Side-chain preferences of a minibinder against the protein B1L550

The surface that the binder covers on its target, the protein with UniProt accession B1L550, consists of β-strands and adjoining loops. The strands present leucines and aromatic rings among charged residues, while the loops contribute glycine, asparagine and prolines. The binder is a helical minibinder of 103 residues. All structures and binding effects described here are computed, not observed.

Target sequence: MRLPEELLERARDIHSEAPSHRIKLDRVGSFGLKVPVEFKGFLLLAEADVWVSLPEGRRGVDLSRQVEAIYELSNPPKDPFSLCREAAISLLEKLNYADSSGVSIRFDAPLQDGESLKYYGVEISSIASDEIINKIRVEILGMTACPCTAELIRAYKSSEIAATHTQRSLGILEVSTKAEHPDPDKLASIIERAMSSPLRTYTKRPDEGGLVIRSLSNARLAEDVVREMIHLFLEEFGHLPEDTHILAAVRSMESVHMHDIYAERSFSLDEIRKEISSH

Starting binder sequence: SREEYLEYQKLLLEAMKLLREAMKLLREGNPEEALRLLEKAFELAQRAFELAEMDIRTHLALYLMAQIRELQAEAYKKLGDKERAKELKEEARELEEELGKLY

Predicted structure:
């Protein structure tokens, strides 16, 4: 059954009306979109969120235009950083009533691990307005060894036993900057180097022994893992704008405890430099 | 291996190209030609899925297989074959469920 065309002429444009409550919204969008990306020669399936701000005088967002903006740019697949930035800009162009837009793209990044691959979590975003703010979060698992238990066991048996508990720990670096997104592989490397030892996808028994020995030799408190992450970050990325904001964190899944240990520090580059120079 | 990674990517890029062309043919009202391309695209995506050895790259292959089945269903609906369209939509749903288990 086809509806008479006269009814279409009389139908309200719901999206362009003023809402009953004139309240602006910060993020209105489409979340959980599947998009292909090309990352360092790998084709991956990523998940994307797209949004715009909505002024207090507009009732709704043209959601099909939002989805169109990212899908047009994602075929053929391209680098997720370019996709993220370009889609954020395209959203502002297509939805001219918005004063800001945002795009997030999440994927598991491959990392060469001997003859195998391992994966770490990456989420990038670009927030566009009169400027672009780029954010990246990297999460990667490593191995940590408890220094307190190691010292207790050493004291009990002097040099006869070198032992402590080891566990998986999740390292997190988040960076928000006006510059381009930092390379996620470099962020992942900083996290792994701050840990007692990296985790491997596959190891043979001699290699497993080496990882455990390395962990025992680099036993660190969760607090000191975070401090080391910050130190290594400043060495590699200290050149970023002074208002760049960083979060460094570790969650340690302690093998001898019923609960996890967590440590975190947020700072701007300006802030941390003043702190370090005051000592 | 690297050779397998390169073959996987070649297969998926070609499948995506055929999918794009089929979508255009469907918009132009040519579902029979779209189905020819979609059949080839599915074969390529399925071969890529088999090469991926159950790692994270299977996600994209499964996603494309599901999309191809949805477009095939749309094409058969335009041709009046509602039973085939229903079967293909159910297969697409099953592929999407399998993809969800990997996440």
């Amino acid at each position: 059954m086809r509806l008479p065309e006269e009814l279409l002429e009389r139908a309200r444009d719901i999206h362009s009306e003023a809402p009953s409550h004139r309240i602006k919204l910060d993020r209105v969008g489409s979340f959980g979109l599947k998009v292909p990306v090309e990352f360092k020669g790998f084709l991956l399936l990523a998940e994307a969120d797209v949004w715009v701000s909505l002024p207090e005088g507009r009732r709704g967002v043209d959601l099909s235009r939002q989805v169109e903006a990212i899908y047009e740019l994602s075929n053929p697949p391209k680098d997720p950083f370019s996709l993220c930035r370009e889609a954020a800009i395209s959203l502002l162009e297509k939805l001219n009533y918005a004063d800001s837009s945002g795009v997030s793209i999440r994927f598991d990044a491959p990392l060469q691990d001997g003859e195998s691959l391992k994966y770490y979590g990456v989420e990038i975003s670009s927030i566009a307005s009169d400027e672009i703010i780029n954010k990246i979060r990297v999460e990667i698992l490593g191995m940590t060894a408890c220094p307190c238990t190691a010292e207790l066991i050493r004291a009990y048996k002097s040099s006869e036993i070198a032992a402590t508990h080891t566990q998986r720990s999740l390292g997190i670096l988040e960076v928000s900057t006006k510059a381009e997104h930092p390379d996620p592989d470099k962020l992942a490397s900083i996290i792994e180097r701050a840990m007692s030892s990296p985790l491997r996808t596959y190891t043979k028994r001699p290699d497993e022994g080496g990882l455990v020995i390395r962990s025992l030799s680099n036993a660190r408190l969760a607090e000191d893992v975070v401090r080391e992450m910050i130190h290594l970050f400043l060495e590699e990325f200290g050149h970023l704008p002074e208002d760049t904001h960083i979060l460094a964190a570790v969650r340690s899944m302690e093998s001898v405890h019923m609960h996890d240990i967590y440590a975190e520090r947020s700072f701007s580059l300006d802030e941390i430099r003043k702190e370090i120079s005051s000592h | 291996s690297r050779e397998e990674y390169l073959e996987y990517q070649k297969l998926l890029l070609e499948a995506m190209k055929l999918l794009r062309e089929a979508m255009k043919l469907l918009r132009e009202g040519n579902p029979e030609e779209a189905l020819r391309l979609l059949e080839k695209a599915f074969e390529l995506a399925q071969r890529a899925f088999e090469l991926a050895e159950m790692d994270i790259r299977t996600h994209l292959a499964l996603y494309l297989m599901a999309q191809i089945r949805e477009l095939q269903a749309e094409a058969y609906k335009k041709l009046g074959d509602k039973e085939r369209a229903k079967e293909l939509k159910e297969e697409a749903r099953e592929l999407e469920e399998e993809l969800g288990k990997l996440y």

Each trial makes one or more substitutions in the incumbent, the best binder so far, and is judged against it.

The first trial, M16R, replaces a helix 1 methionine that rests against target P77. When it is applied, contact with the target is predicted to weaken greatly. The variant has no reliable placement on the target and is set aside. A charged group is probably a poor partner for the nonpolar proline ring.

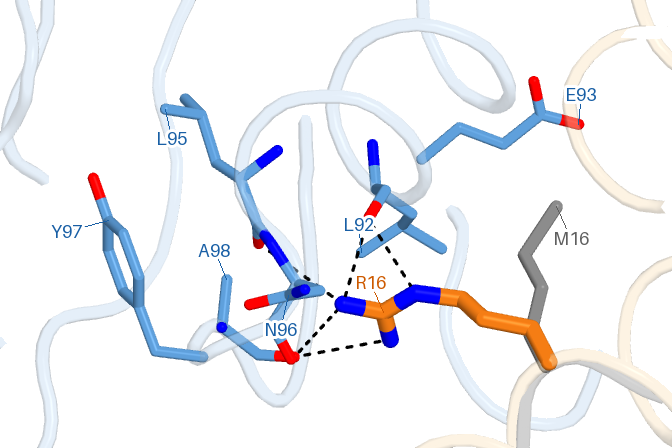
M16R near target L92, E93 and L95 to A98, with the old binder overlaid on the new pose, the old side chain gray, the new one orange and target residues blue. Dashes in these pictures mark polar contacts in a single prediction; the text counts only contacts that most of the models share.

Y63W alters a helix 3 tyrosine that lies against target K34 and L45 and hydrogen-bonds to the K34 backbone. The variant is predicted to be better able to bind, and becomes the incumbent. Tryptophan gives up the hydrogen bond but keeps both packing partners and adds target P36, suggesting that broader nonpolar coverage is worth more here than the polar link.

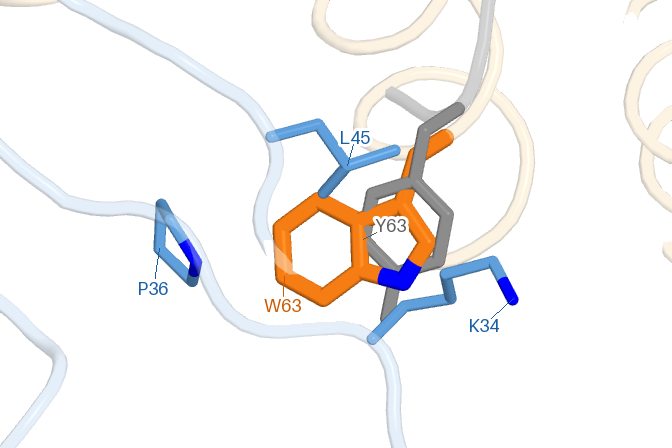
Y63W beside target K34, P36 and L45.

W63S exchanges that tryptophan, lying over target K34, P36 and L45, for serine. The prediction is a large reduction in binding, so tryptophan stays. No dependable bound arrangement emerges, presumably because a small polar side chain cannot cover the patch that either ring occupies.

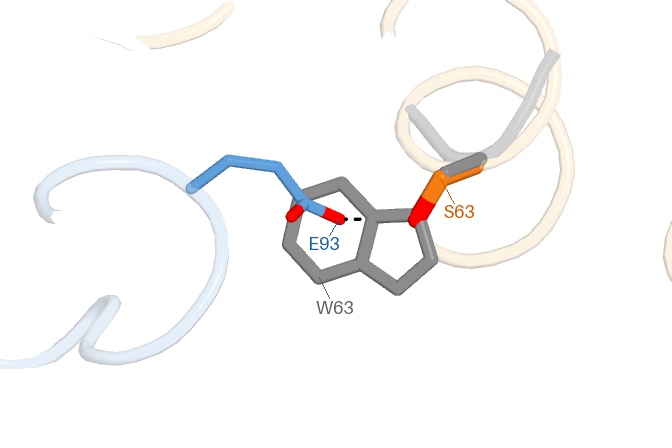
W63S with target E93, the old binder overlaid on the new pose.

Q9K changes a helix 1 glutamine that touches target L43 and hydrogen-bonds to the backbones of G41 and L43. Predicted affinity stands far above that of the incumbent, and the substitution is carried forward. Lysine keeps the G41 bond and the L43 packing, loses the bond to L43, and forms a salt bridge with target E38. The new charge pair is the likeliest source of the gain.

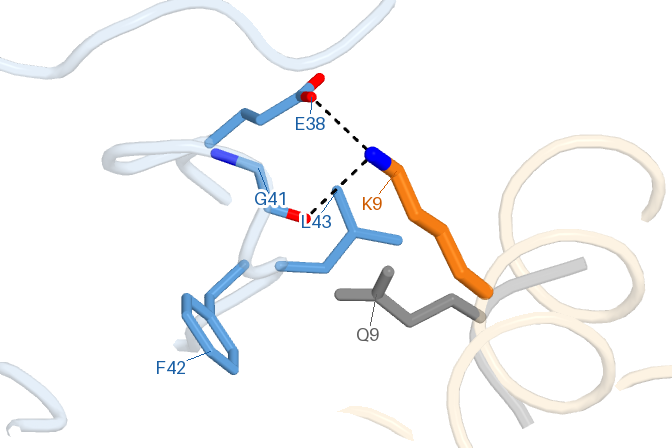
Q9K among target E38, G41, F42 and L43.

In M16W/H59V, the outgoing methionine contacts target P36 and P77 and bonds to N75 through its own backbone, while the helix 3 histidine leans on target L45. With both substitutions applied, binding is expected to weaken greatly, and neither is kept. Yet valine still meets L45, and tryptophan contacts P36, N75 and P77, with hydrogen bonds to N75 and the target S74 backbone. Elsewhere, binder Y5 and D55 gain hydrogen bonds, but binder L12 leaves target L43 and binder R20 loses its bond to N75 and its packing against target P76. The bulky indole may displace helix 1, although its effect cannot be separated from the valine's.

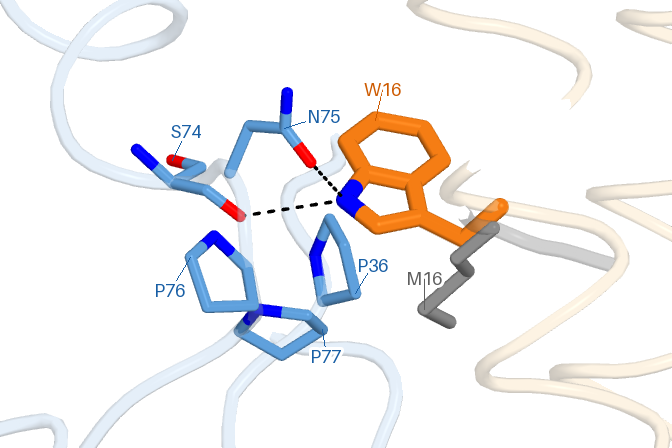
M16W with target P36, S74, N75, P76 and P77.

M16F/M54D replaces the same methionine beside target P36, N75 and P77, together with a loop methionine that has no lasting target contact. The model leaves this variant better able to bind, and it becomes the incumbent. Phenylalanine keeps the old contacts and adds packing against N75, while aspartate touches and hydrogen-bonds to target Y119. Either addition could outweigh the packing lost between binder L13, H59 and L60 and target P77, L45 and P36, respectively.

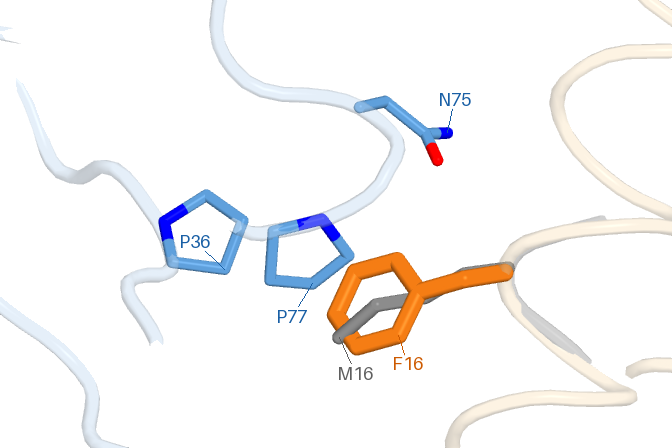
M16F beside target P36, N75 and P77.

R57L replaces a helix 3 arginine that only grazes target F42, L117 and Y119. The predicted effect on binding is negligible, and the incumbent remains. Leucine merely brushes target L43 and Y119, apparently trading one marginal contact for another.

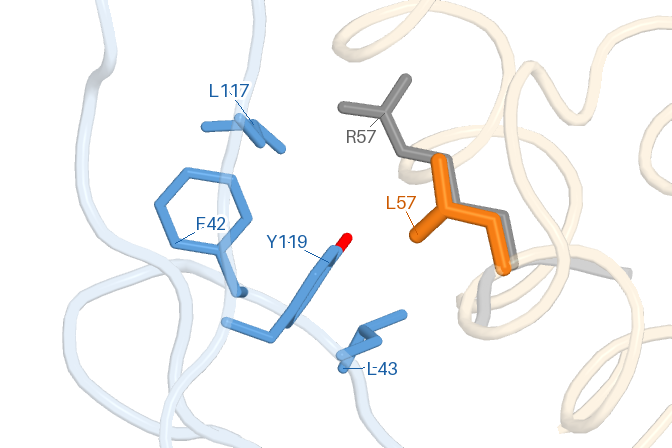
R57L with target F42, L43, L117 and Y119.

R57M puts methionine in place of the same arginine at the fringe of target F42, L117 and Y119. Computed affinity stands about level with the incumbent's, so arginine is again retained. Methionine makes no persistent contact, which suggests that nonpolar character alone is insufficient here.

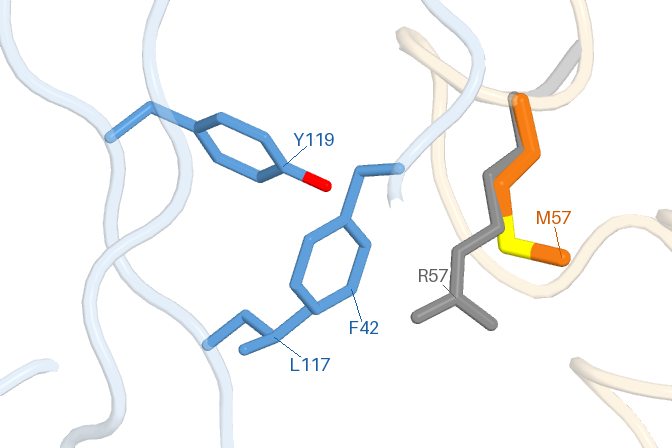
R57M with target F42, L117 and Y119.

Y103H alters the binder's terminal residue, which has no stable contact with the target in the incumbent. When it is applied, modelled binding persists essentially unchanged, and tyrosine stays. Histidine is equally unengaged, so there is probably little to gain or lose.

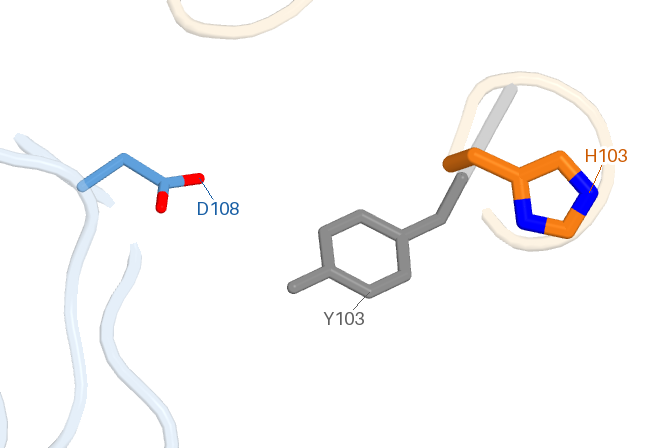
Y103H with target D108.

R57F substitutes an aromatic ring for the arginine that skims target F42, L117 and Y119. The variant is predicted to be slightly better able to bind and becomes the incumbent. Phenylalanine settles against F42 and L117, its broad, flat ring plausibly reaching a nonpolar surface that leucine and methionine fail to engage.

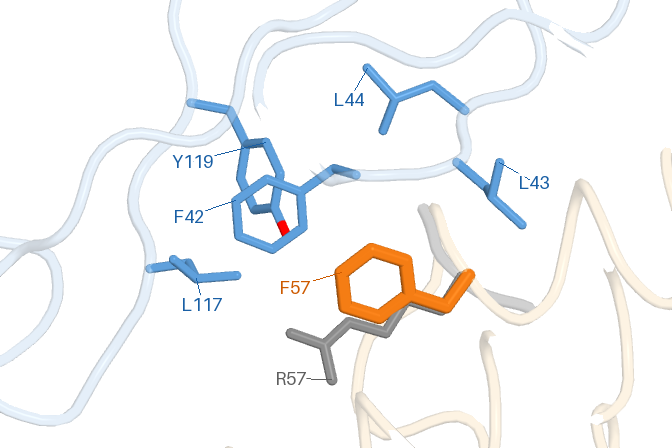
R57F among target F42, L43, L44, L117 and Y119.

F16Y/F57Q changes two binder phenylalanines, the first in contact with target P36, N75 and P77, the second with F42 and L117. The prediction is little change in binding, and both phenylalanines are kept. Tyrosine holds the prolines but loses N75, and glutamine only skims target L117 and Y119. Binder K9 and R20 exchange some partners, and binder L13 regains target P77. These shifts may offset the losses, and the ring at position 57 appears to offer only a small advantage in any case.

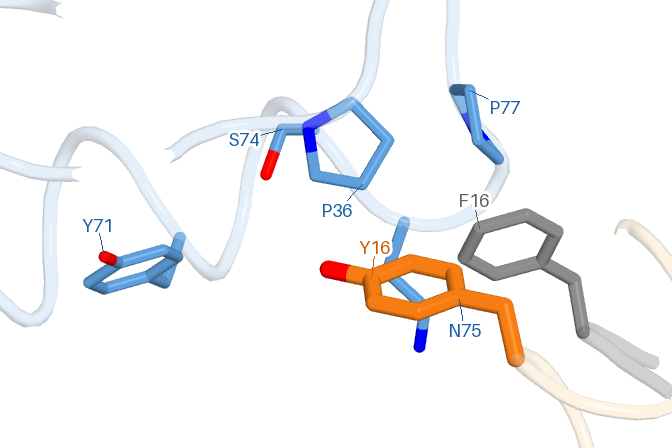
F16Y with target P36, Y71, S74, N75 and P77.

L19Q replaces a helix 1 leucine in glancing contact with target N75. Predicted affinity stays roughly level with that of the incumbent, which is retained. Glutamine hydrogen-bonds to N75, but binder F16 loses both its backbone bond and its packing with that residue, so one interaction seems simply to replace the others.

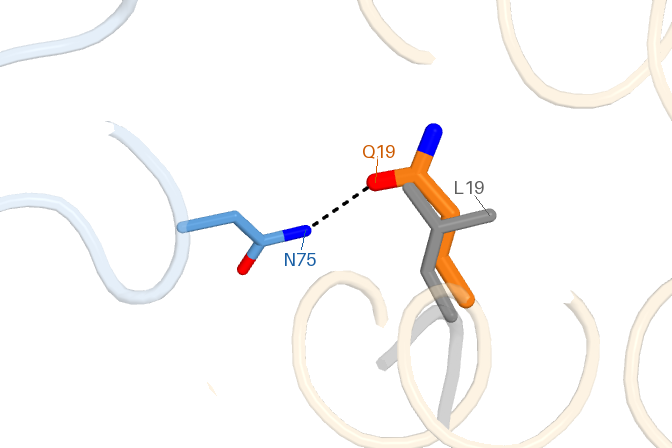
L19Q beside target N75.

K9Q/H59L replaces the lysine that pairs with target E38, bonds to G41 and touches L43, along with a histidine that now scarcely reaches target L45. With both applied, binding is expected to remain about the same, and neither is adopted. Glutamine keeps the G41 and L43 contacts without the salt bridge, and leucine is as marginal as histidine. Binder L99 gains contact with target K34, while binder R20 loses its bond to target N75. Given the large predicted gain from Q9K earlier, the contacts do not readily explain this result. The bridge's value may depend on the surrounding design.

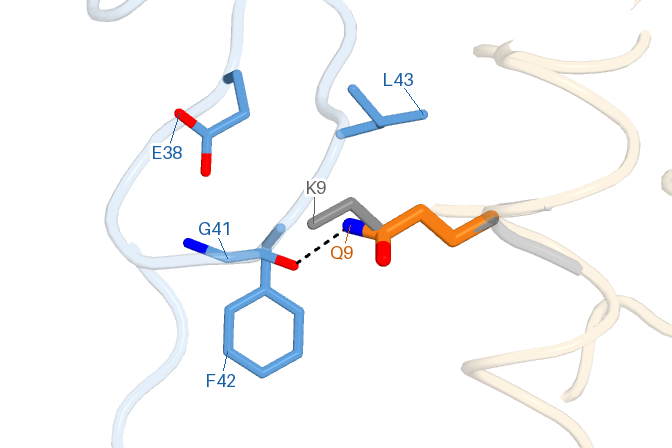
K9Q among target E38, G41, F42 and L43.

K9R/H59R puts arginine at both of those positions, in place of the lysine bridging to target E38 and the histidine at the edge of target L45. The variant is predicted to be slightly better able to bind and becomes the incumbent. Binder R9 preserves the lysine's interactions, R59 lies along L45 and forms a salt bridge with target D108, and binder Y5 gains a bond to the target G41 backbone. The added charge pair is a plausible cause, though neither substitution is tested alone.

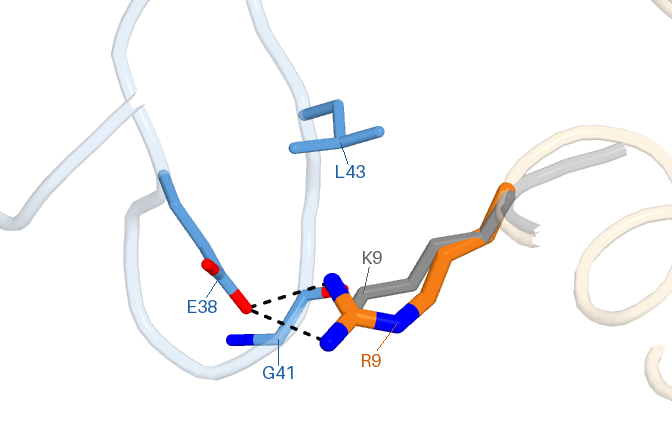
K9R beside target E38, G41 and L43.

This last incumbent is the best design overall. It differs from the start by Q9R/M16F/M54D/R57F/H59R/Y63W, ranks far above it in predicted binding, and has a confidently modelled interface.

Final binder sequence: SREEYLEYRKLLLEAFKLLREAMKLLREGNPEEALRLLEKAFELAQRAFELAEDDIFTRLALWLMAQIRELQAEAYKKLGDKERAKELKEEARELEEELGKLY

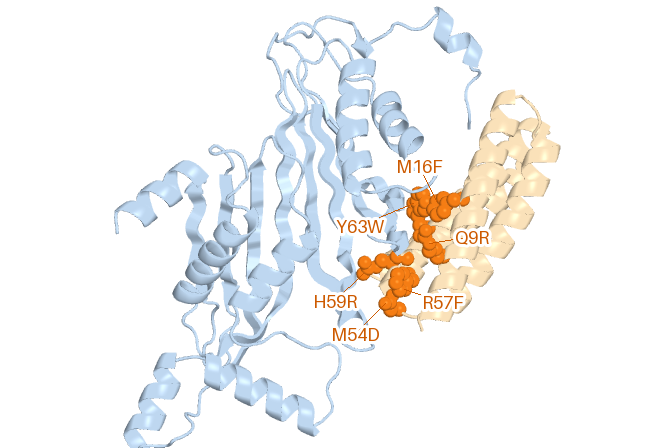
The final complex, with the target pale blue, the binder pale orange and side chains that differ from the start as orange spheres.

Against this target, the predictions favor a nonpolar core bordered by aromatic rings. Binder Y5, L12, L13, L60 and L99 cover the target strand from F42 to L45, and binder I56 meets target D108 and Y119. Position 63 does best with tryptophan over target K34, P36 and L45. Position 16 suits a largely nonpolar side chain such as phenylalanine against target P36 and P77, and phenylalanine at 57 adds a little against target F42 and L117.

Around this core, the predictions favor matched polar groups, chiefly lysine or arginine at position 9 facing target E38, although that benefit varies with context. Binder R20 bonds to target N75. Arginine at 59 facing target D108 and aspartate at 54 facing target Y119 are supported only by paired substitutions. Extra hydrogen bonds that displace existing contacts appear to offer little. The choices the predictions most clearly disfavor are arginine at 16, serine at 63, and the combination of tryptophan at 16 with valine at 59.